A small helical binder at this site had to cover exposed hydrophobic side chains on the target's helices while accommodating the charged and polar groups around them. Burying the former is generally favorable, whereas burying the latter without a partner costs energy. The target was a phage gp6-like head-tail connector protein from Chengkuizengella, and the binder was an 89-residue minibinder. All structures and effects on binding were computational predictions, not measurements.

Target sequence: MIPNSDVSQDEELSILLTTASEIIEKRCGRKFEIQEYIEKHSGTDWDHLFTKNYPITNVDYVKMTEEEVNDYEIMPEEGILFRDSCWERGQRNIEIKYTAGYEDNIPKSLEQACLFLAKVIYTEEWGKASERIGNQYSVTFIQGESNDLPPVVLALIGPYIGRAVR

Starting binder sequence: RRLFERYLERMEEEGLSLEDFIRELDEAIPEMIEAIEAGEIPNPPFFPGKDPSEATPEDWERNDAFYASERAEQVRLLRAALREIRALQ

In silico complex, binder last:
């Protein structure tokens, strides 16, 4: 339980959550918080265009060779703009302004992973040798067999590791 | 609304008890396994070292096999975590 009304406690929680969020985002190679992006992409004469961030909630514009285009379909969950006539080949010839990320629809497992990691950092259990904690937590459960994130965190974030990391 | 503010509110409400959070994971992990097995997690095309527009049918088969292996491994890890969580309770 966190003591209430202590400003320094709120700052400690803020630091823990920022740290946990940054660790998970780095491991997944993507940001999850909804925000606006402007990206430039090179067309490949293919009907798929991948955005760096997803899920897409809105596309403000797409310019292909300096000309605005509207004849595409959005696959929000995959971060794909599908164009039946394809995306013209070029170098950085496609500019997209869009909004992507999560708000109230954040996958439960990502939220749980961030909160769990923050709690583990707070209790200083991450990286410790095996020991019994409170109602018998296992260090294997928290530490795992490698110097990567705790096994539960890895399991919870795995489906959301972005294509940039792969 | 920012994810950080949402997380902070939950942290303040739930406190820092790992015991309570372990119980929440007992509920959450089966839901994630179900979502993965139902195919609810997107499989973005992955063609290392190749222009996706030149992908052959064999490249698509390799992409499908890659994700089948990844999803099976994710479920295995989630099931292992679930066993640990239940052993602790």
């Amino acid at each position: 339980m966190i003591p209430n009304s202590d400003v320094s406690q709120d700052e400690e929680l803020s630091i823990l959550l920022t740290t946990a969020s940054e660790i998970i985002e780095k491991r997944c190679g993507r940001k999850f918080e909804i925000q606006e992006y402007i990206e430039k992409h090179s067309g490949t004469d293919w009907d798929h265009l991948f955005t760096k961030n997803y899920p897409i909630t809105n596309v403000d514009y797409v310019k292909m060779t300096e000309e605005e285009v509207n004849d595409y379909e959005i696959m929000p969950e995959e971060g794909i703009l599908f164009r039946d006539s394809c995306w013209e080949r070029g170098q950085r010839n496609i500019e997209i302004k869009y909004t992507a990320g999560y708000e109230d629809n954040i996958p439960k497992s990502l939220e749980q992973a961030c909160l769990f990691l923050a709690k583990v950092i707070y209790t200083e259990e991450w990286g410790k040798a095996s020991e019994r904690i409170g109602n018998q937590y296992s260090v294997t459960f928290i530490q795992g067999e490698s110097n990567d994130l705790p096994p539960v965190v890895l399991a919870l974030i795995g489906p959301y590791i972005g294509r940039a990391v792969r | 609304r920012r994810l950080f503010e949402r997380y902070l509110e939950r942290m303040e409400e739930e406190g820092l008890s790992l015991e309570d959070f372990i119980r929440e994971l007992d509920e959450a992990i089966p839901e994630m396994i179900e979502a993965i097995e139902a195919g609810e997690i997107p499989n973005p095309p992955f063609f290392p070292g190749k222009d996706p527009s030149e992908a052959t049918p064999e490249d698509w088969e390799r992409n499908d096999a890659f994700y089948a292996s990844e999803r099976a491994e994710q479920v295995r890890l989630l099931r292992a975590a679930l066993r640990e969580i239940r052993a602790l309770q």

Each variant was made by mutating the best binder so far, termed the reference, and was compared with it.

## Variant 1: position 51

Aspartate 51, a binder loop residue resting against target Thr44, was mutated to lysine. The variant was predicted to bind worse and was dropped. It could not be placed reliably on the target, so the charge reversal was only a possible cause.

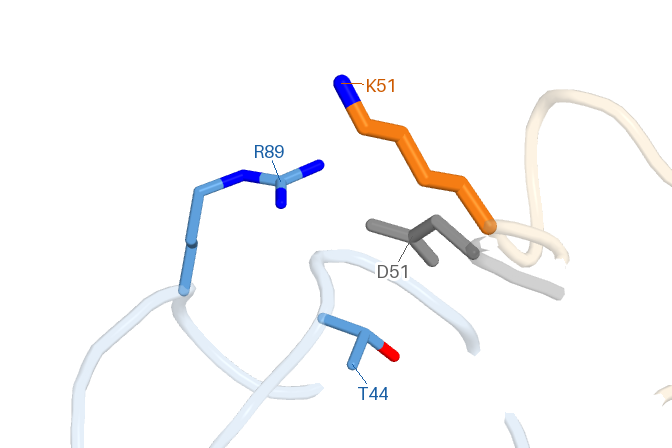
Aspartate 51 to lysine near target Thr44 and Arg89, with the old side chain in gray, the new one in orange and target residues in blue. Here and below, any dashes link polar atoms that lie close in one sampled model; a bond that most other predictions lack is treated as absent in the text.

## Variant 2: positions 18 and 28

Leucine 18 was mutated to glutamate and alanine 28 to asparagine, both in the second helix. Leu18 had contacted target Phe116, Lys119 and Tyr137, with a backbone hydrogen bond to the last, and Ala28 had contacted target Lys108. The pair was expected to give a much stronger binder and became the reference.

In a shifted pose, Glu18 formed a salt bridge with Lys119, while Asn28 kept the Lys108 contact and hydrogen-bonded to target Gln112. Matching polar target groups with complementary partners probably helped, although the two contributions were not separated.

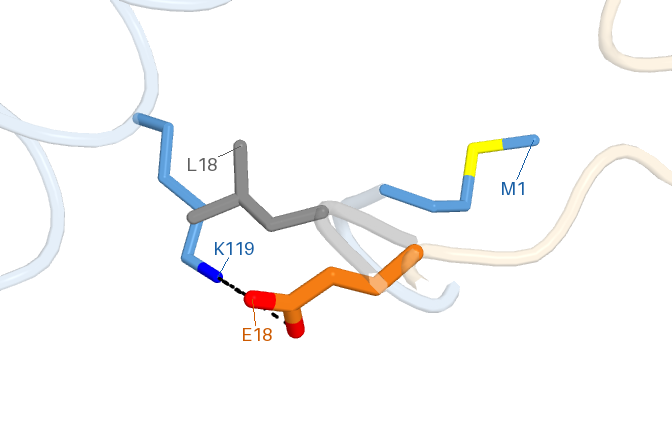
Leucine 18 to glutamate near target Met1 and Lys119, with the old binder superposed on the new pose.

## Variant 3: positions 52 and 84

Proline 52, in a loop against target Trp46, was mutated to leucine. Glutamate 84, in the third helix and only grazing target Pro151 and Val152, was mutated to alanine. The calculation disfavored this variant, and it was not kept.

The binder moved, bringing Leu52 to target Arg163 and Ala84 to target Ser138 and Phe141. Losing a rigid proline that lay against an aromatic ring may have been costly, but either mutation could have been responsible.

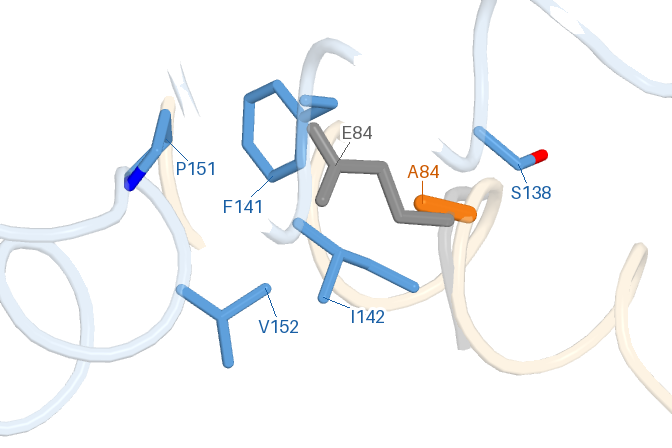
Glutamate 84 to alanine near target Ser138, Phe141, Ile142, Pro151 and Val152.

## Variant 4: positions 2 and 77

Arginine 2 was mutated to aspartate and leucine 77 to phenylalanine. Near the N-terminus, Arg2 had formed a salt bridge with target Glu33, while Leu77 in the third helix had met target Ala155. These mutations were predicted to impair binding severely and were discarded.

No dependable complex emerged. Repulsion between Asp2 and Glu33 and crowding by the aromatic ring were both plausible.

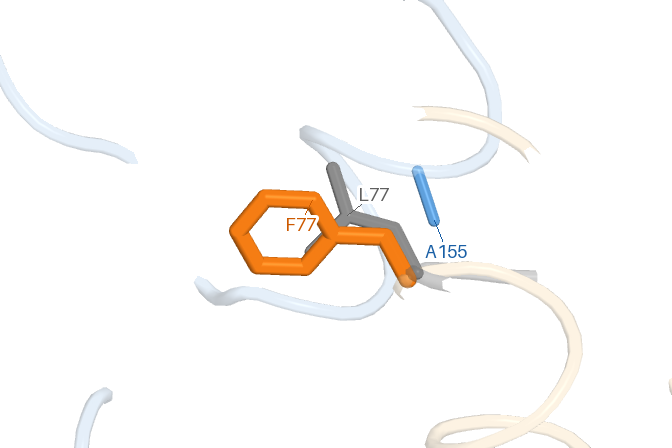
Leucine 77 to phenylalanine near target Ala155.

## Variant 5: position 4

Phenylalanine 4, in the N-terminal loop, was mutated to glycine. Its ring had lain against target Ser21, Ile106, Glu111 and Cys114. The variant was far superior by the score and became the reference.

Gly4 made only marginal contact with target Leu17, Glu111 and Cys114. However, binder Arg2 now hydrogen-bonded to target Ser14, including its backbone, and contacted Thr18. Removing the side chain may have let the loop settle into a better fit.

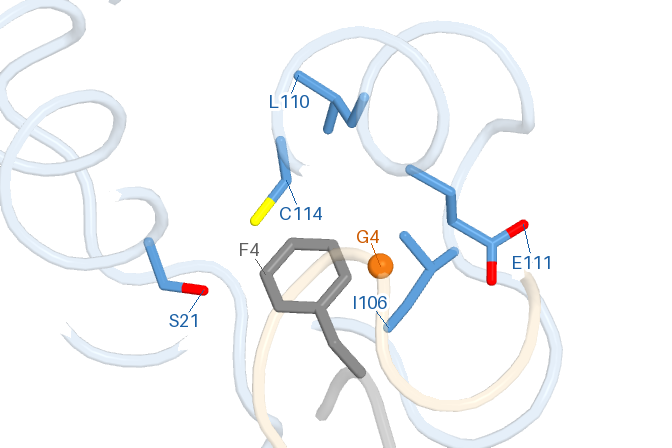
Phenylalanine 4 to glycine near target Ser21, Ile106, Leu110, Glu111 and Cys114.

## Variant 6: positions 43 and 78

Asparagine 43, a loop residue without a consistent target contact, was mutated to leucine. Leucine 78, in the third helix against target Ala155, was mutated to isoleucine. A much weaker binder was predicted, so the reference was retained.

Leu43 reached target Pro159 and Ile78 still met Ala155, but the pose shifted, separating binder Leu77 from Ala155 and binder Leu3 from target Ser21. Isoleucine branches close to the backbone and may have disturbed the helix packing, though its effect was not isolated.

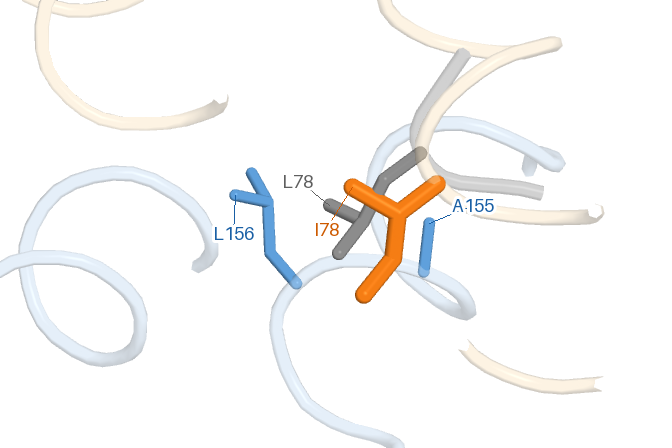
Leucine 78 to isoleucine near target Ala155 and Leu156.

## Variant 7: position 4

Glycine 4, in faint contact with target Leu17, Glu111 and Cys114, was mutated to asparagine. This variant was inferior by the score and was set aside.

Asn4 hydrogen-bonded to target Ser14 and Thr18, but the pose changed and binder Arg2 left those residues for target Glu33 and Glu103. The new bonds apparently did not compensate for rearranging the loop.

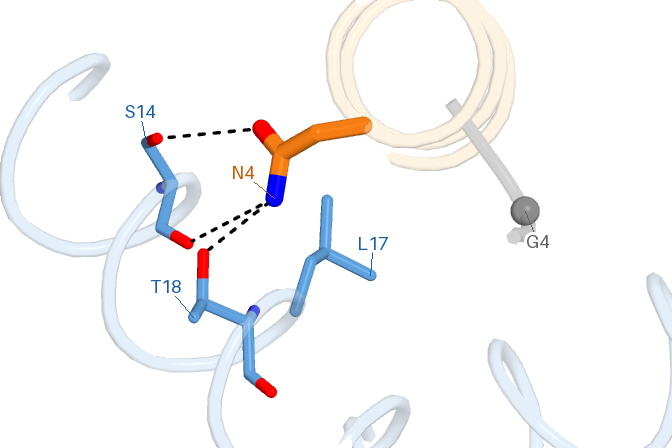
Glycine 4 to asparagine near target Ser14, Leu17 and Thr18, with the old binder superposed on the new pose.

## Variant 8: position 25

Leucine 25, in the second helix against target Gln112, Phe116 and Leu156, was mutated to tryptophan. The calculation strongly disfavored the change, and leucine was kept. No convincing binding arrangement was found, suggesting that the indole ring was too large for this space.

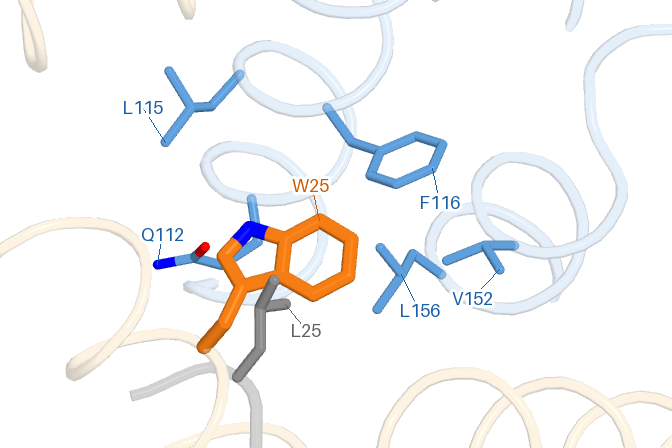
Leucine 25 to tryptophan near target Gln112, Leu115, Phe116, Val152 and Leu156.

## Variant 9: positions 4 and 81

Glycine 4 was mutated to tryptophan and alanine 81 to arginine. Gly4 had just brushed target Leu17, Glu111 and Cys114, and Ala81 in the third helix had sat against target Val152. The variant was predicted to bind far worse and was rejected.

Its position on the target was uncertain. Both mutations added considerable bulk, and Arg81 also brought charge to a hydrophobic contact, so either could have been disruptive.

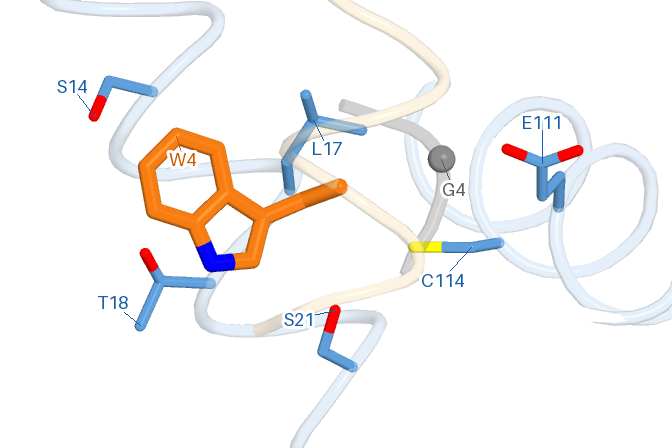
Glycine 4 to tryptophan near target Ser14, Leu17, Thr18, Ser21, Glu111 and Cys114, with the variant superposed on the earlier pose.

## Variant 10: positions 24 and 53

Glutamate 24 in the second helix was mutated to lysine, and serine 53 in a loop to alanine. Both had been peripheral, Glu24 beside target Gln112 and Ser53 beside target Thr44 and Trp46. The combination was expected to be a much weaker binder and was not carried forward.

Lys24 remained peripheral, and Ala53 packed more closely against Thr44 and Trp46. Farther away, binder Arg2 and Leu3 lost hydrogen bonds to target Ser14 and Ser21, respectively. The local contacts did not explain so large a decline.

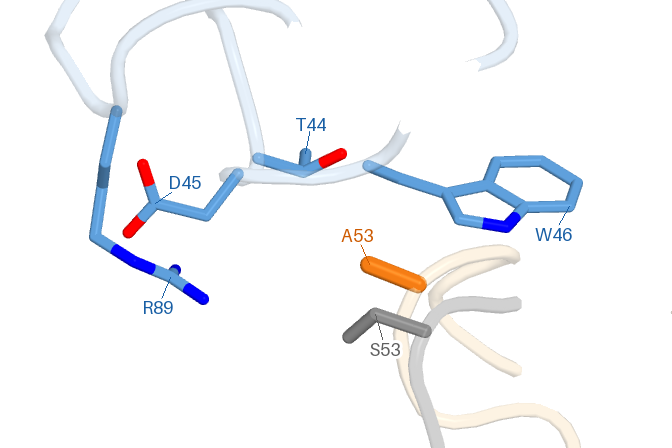
Serine 53 to alanine near target Thr44, Asp45, Trp46 and Arg89.

## Variant 11: positions 7 and 84

Tyrosine 7 was mutated to arginine and glutamate 84 to phenylalanine. From the first helix, Tyr7 had contacted target Glu111, Gln112 and Leu115, hydrogen-bonding to Gln112, while Glu84 had contacted target Val152. Together they were predicted to impair binding, and neither was kept.

Arg7 retained the Glu111 and Leu115 contacts but lost Gln112 and formed no salt bridge. Phe84 added hydrophobic contacts with target Phe116 and Ile133. The loss of the tyrosine may have outweighed that packing, although neither mutation was tested alone.

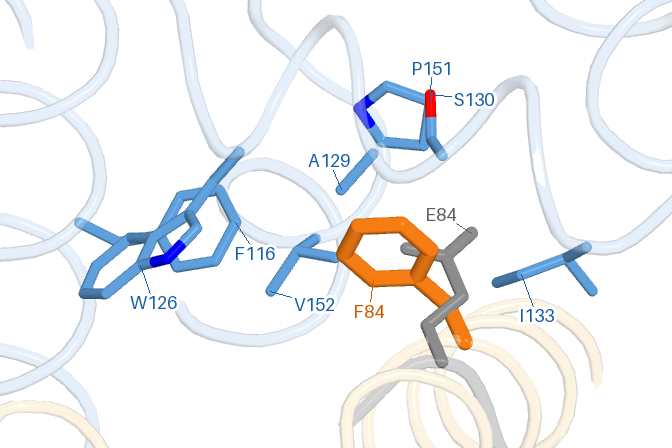
Glutamate 84 to phenylalanine near target Phe116, Trp126, Ala129, Ser130, Ile133, Pro151 and Val152.

## Variant 12: positions 8 and 24

Leucine 8, in the first helix against target Leu13 and Leu17, was mutated to isoleucine. Glutamate 24, at the fringe of target Gln112, was mutated to asparagine. The variant was far inferior by the score and was dropped.

The prediction gave no trustworthy pose. Both new residues favor helices less than those they replaced, which may have mattered. As in variant 10, a large decline accompanied the loss of Glu24, but again alongside another mutation.

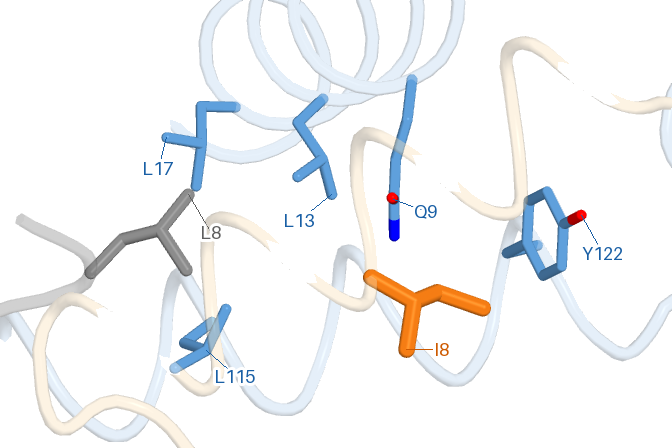
Leucine 8 to isoleucine near target Gln9, Leu13, Leu17, Leu115 and Tyr122, with the variant superposed on the earlier pose.

## Variant 13: position 4

Glycine 4, lying loosely beside target Leu17, Glu111 and Cys114, was mutated to alanine. Much worse binding was predicted, and glycine stayed.

Ala4 packed against Leu17, while binder Arg2 lost its interactions with target Ser14 and Thr18. Since even a methyl group was costly, and the larger asparagine less so, size alone did not account for the results here. The loop may have needed a backbone conformation that glycine adopts most easily.

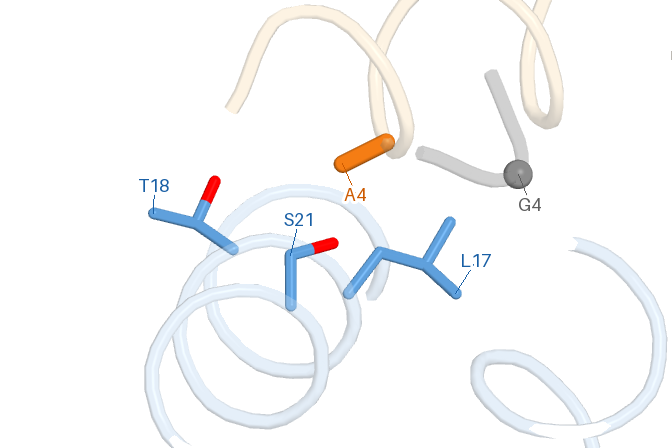
Glycine 4 to alanine near target Leu17, Thr18 and Ser21, with the old binder superposed on the new pose.

## Variant 14: positions 12 and 45

Glutamate 12, in the first helix near the like-charged target Asp10, was mutated to asparagine. Proline 45, in a loop against target Phe50, was mutated to leucine. Predicted binding was essentially unchanged, and the reference stood.

Asn12 had no persistent partner, and Leu45 met target Arg163 in a shifted pose. Binder Ala55 took over the Phe50 contact, while binder Tyr7 lost its hydrogen bond to target Gln112. Any relief of repulsion may have been small or offset.

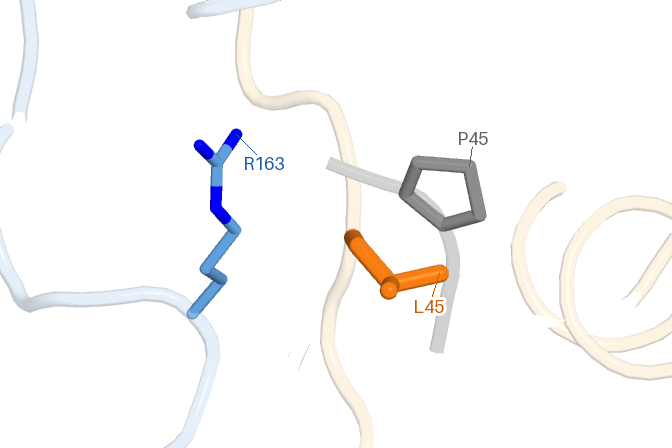
Proline 45 to leucine near target Arg163, with the old binder superposed on the new pose.

## Variant 15: positions 2 and 6

Arginine 2 was mutated to proline and arginine 6, in the first helix, to serine. Arg2 had hydrogen-bonded to target Ser14 and contacted Leu17 and Thr18, and Arg6 had formed a salt bridge with target Asp104. The calculation neither favored nor disfavored the variant, which was not adopted.

Pro2 kept the Leu17 and Thr18 contacts, and Ser6 only skimmed target Glu111. The lost hydrogen bonds and salt bridge therefore appeared dispensable, suggesting that the benefit of Gly4 did not rest on Arg2 bonding to Ser14.

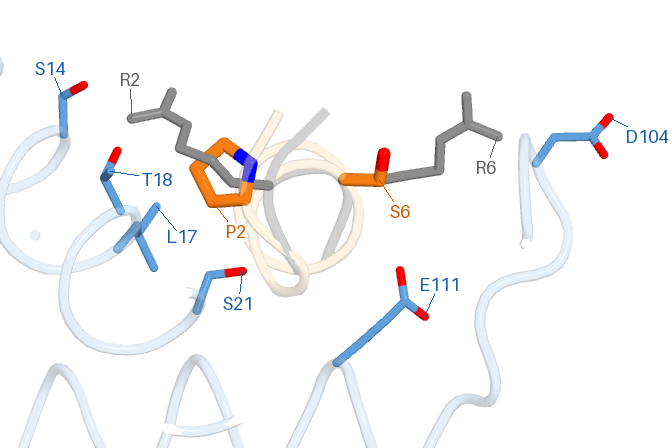
Arginine 2 to proline and arginine 6 to serine near target Ser14, Leu17, Thr18, Ser21, Asp104 and Glu111.

## Variant 16: positions 42 and 43

Proline 42 was mutated to lysine and asparagine 43 to histidine. Within the long loop after the second helix, Pro42 had contacted target Glu78, whereas Asn43 had lacked a regular partner. The mutations were predicted to improve binding, and the variant became the reference.

Lys42 lay against target Glu77 and Glu78, with His43 touching both lightly. Binder Ile36 and Pro44 gained contacts with target Pro159 and Tyr54, respectively. A positive charge beside the acidic pair may have helped, although no salt bridge formed and His43 could also have contributed.

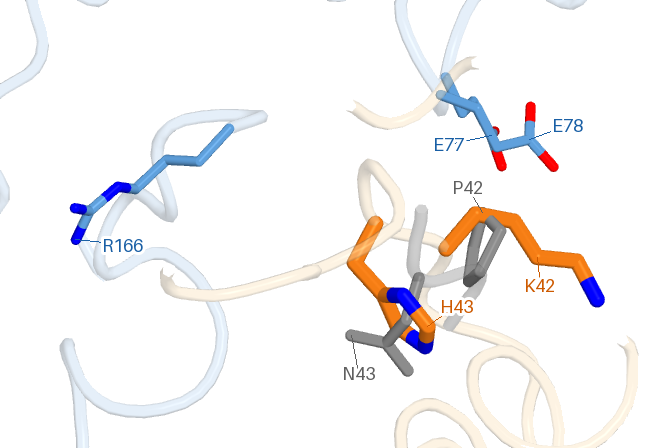
Proline 42 to lysine and asparagine 43 to histidine near target Glu77, Glu78 and Arg166.

## Variant 17: positions 42 and 66

Lysine 42, against target Glu77 and Glu78, was mutated to arginine. Phenylalanine 66, in the third helix against target Arg163, was mutated to isoleucine. The variant was comparable by the score and did not replace the reference.

Arg42 formed a salt bridge with Glu78, but Ile66 scarcely reached Arg163. A gain and a loss may have cancelled, or both changes may have mattered little.

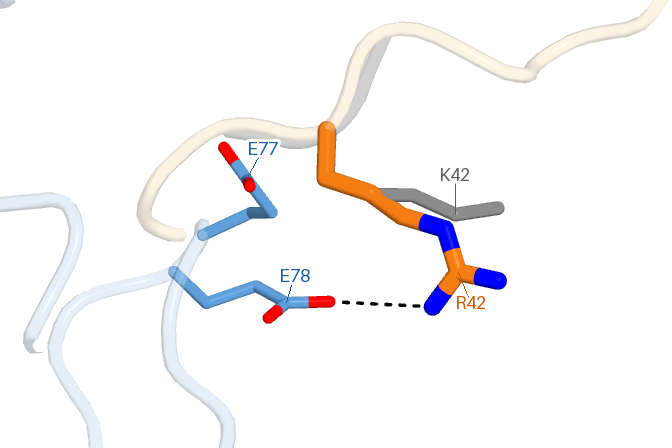
Lysine 42 to arginine near target Glu77 and Glu78.

## Variant 18: position 25

Leucine 25, in contact with target Gln112, Phe116 and Leu156, was mutated to alanine. No appreciable change in binding was predicted, and leucine was retained.

Ala25 touched only Phe116, which binder Ile22 now also reached. Together with the tryptophan result, this suggested that the position tolerated lost volume much better than added bulk.

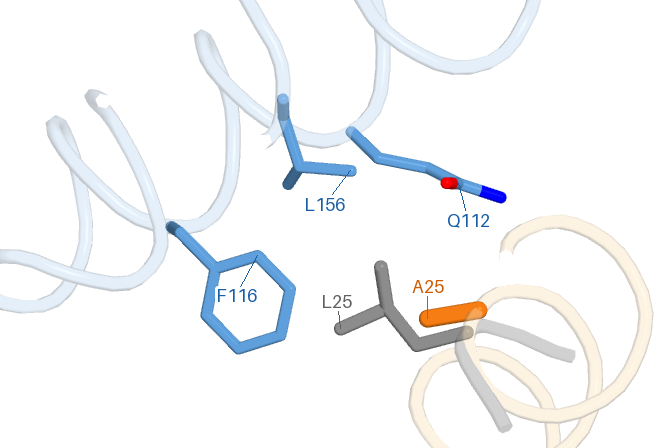
Leucine 25 to alanine near target Gln112, Phe116 and Leu156.

## The final design and the site's preferences

Variant 16 was the best design overall. It carried Gly4, Glu18, Asn28, Lys42 and His43, had a confidently modelled interface, and was predicted to bind far better than the starting design.

Final binder sequence: RRLGERYLERMEEEGLSEEDFIRELDENIPEMIEAIEAGEIKHPPFFPGKDPSEATPEDWERNDAFYASERAEQVRLLRAALREIRALQ

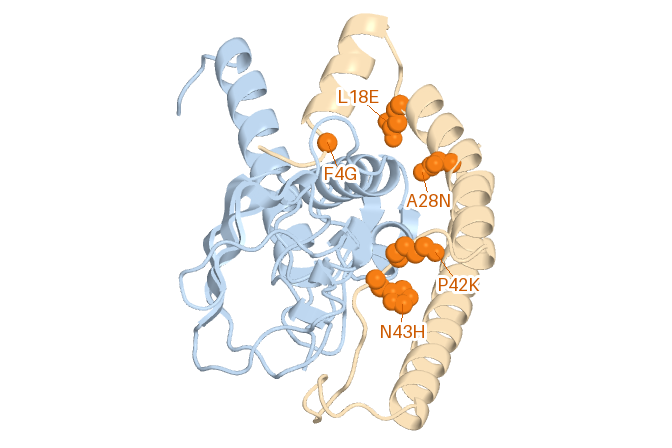
The final complex, with the target in pale blue, the binder in pale orange and side chains that differ from the start as orange spheres.

The predictions favored a hydrophobic face bordered by matched polar groups. Binder Tyr7, Leu8, Phe21 and Leu25 covered the target surface around Gln112, Leu115 and Phe116, with Leu3 against target Ile24, Phe32 and Ile106. Binder Met32, Ile36, Leu77, Leu78, Ala81 and Ile85 covered the target stretch from Val152 to Pro159, and Pro52 met target Trp46. Several of these were never varied, so their roles were inferred from the structure alone.

The clearest preference was for glycine at binder position 4. Also favored, within paired mutations, were an acid at 18 facing target Lys119, an amide at 28 bonding to Gln112, and a basic residue at 42 beside Glu77 and Glu78.

The calculations argued against the side chains tried at position 4, tryptophan at 25 and lysine at 51. With less certainty, because the mutations were paired, they also argued against added bulk at 77 and 81, isoleucine at 8 and 78, and replacing Tyr7, Glu24 or Pro52. Additional contacts alone did not reliably improve predicted binding.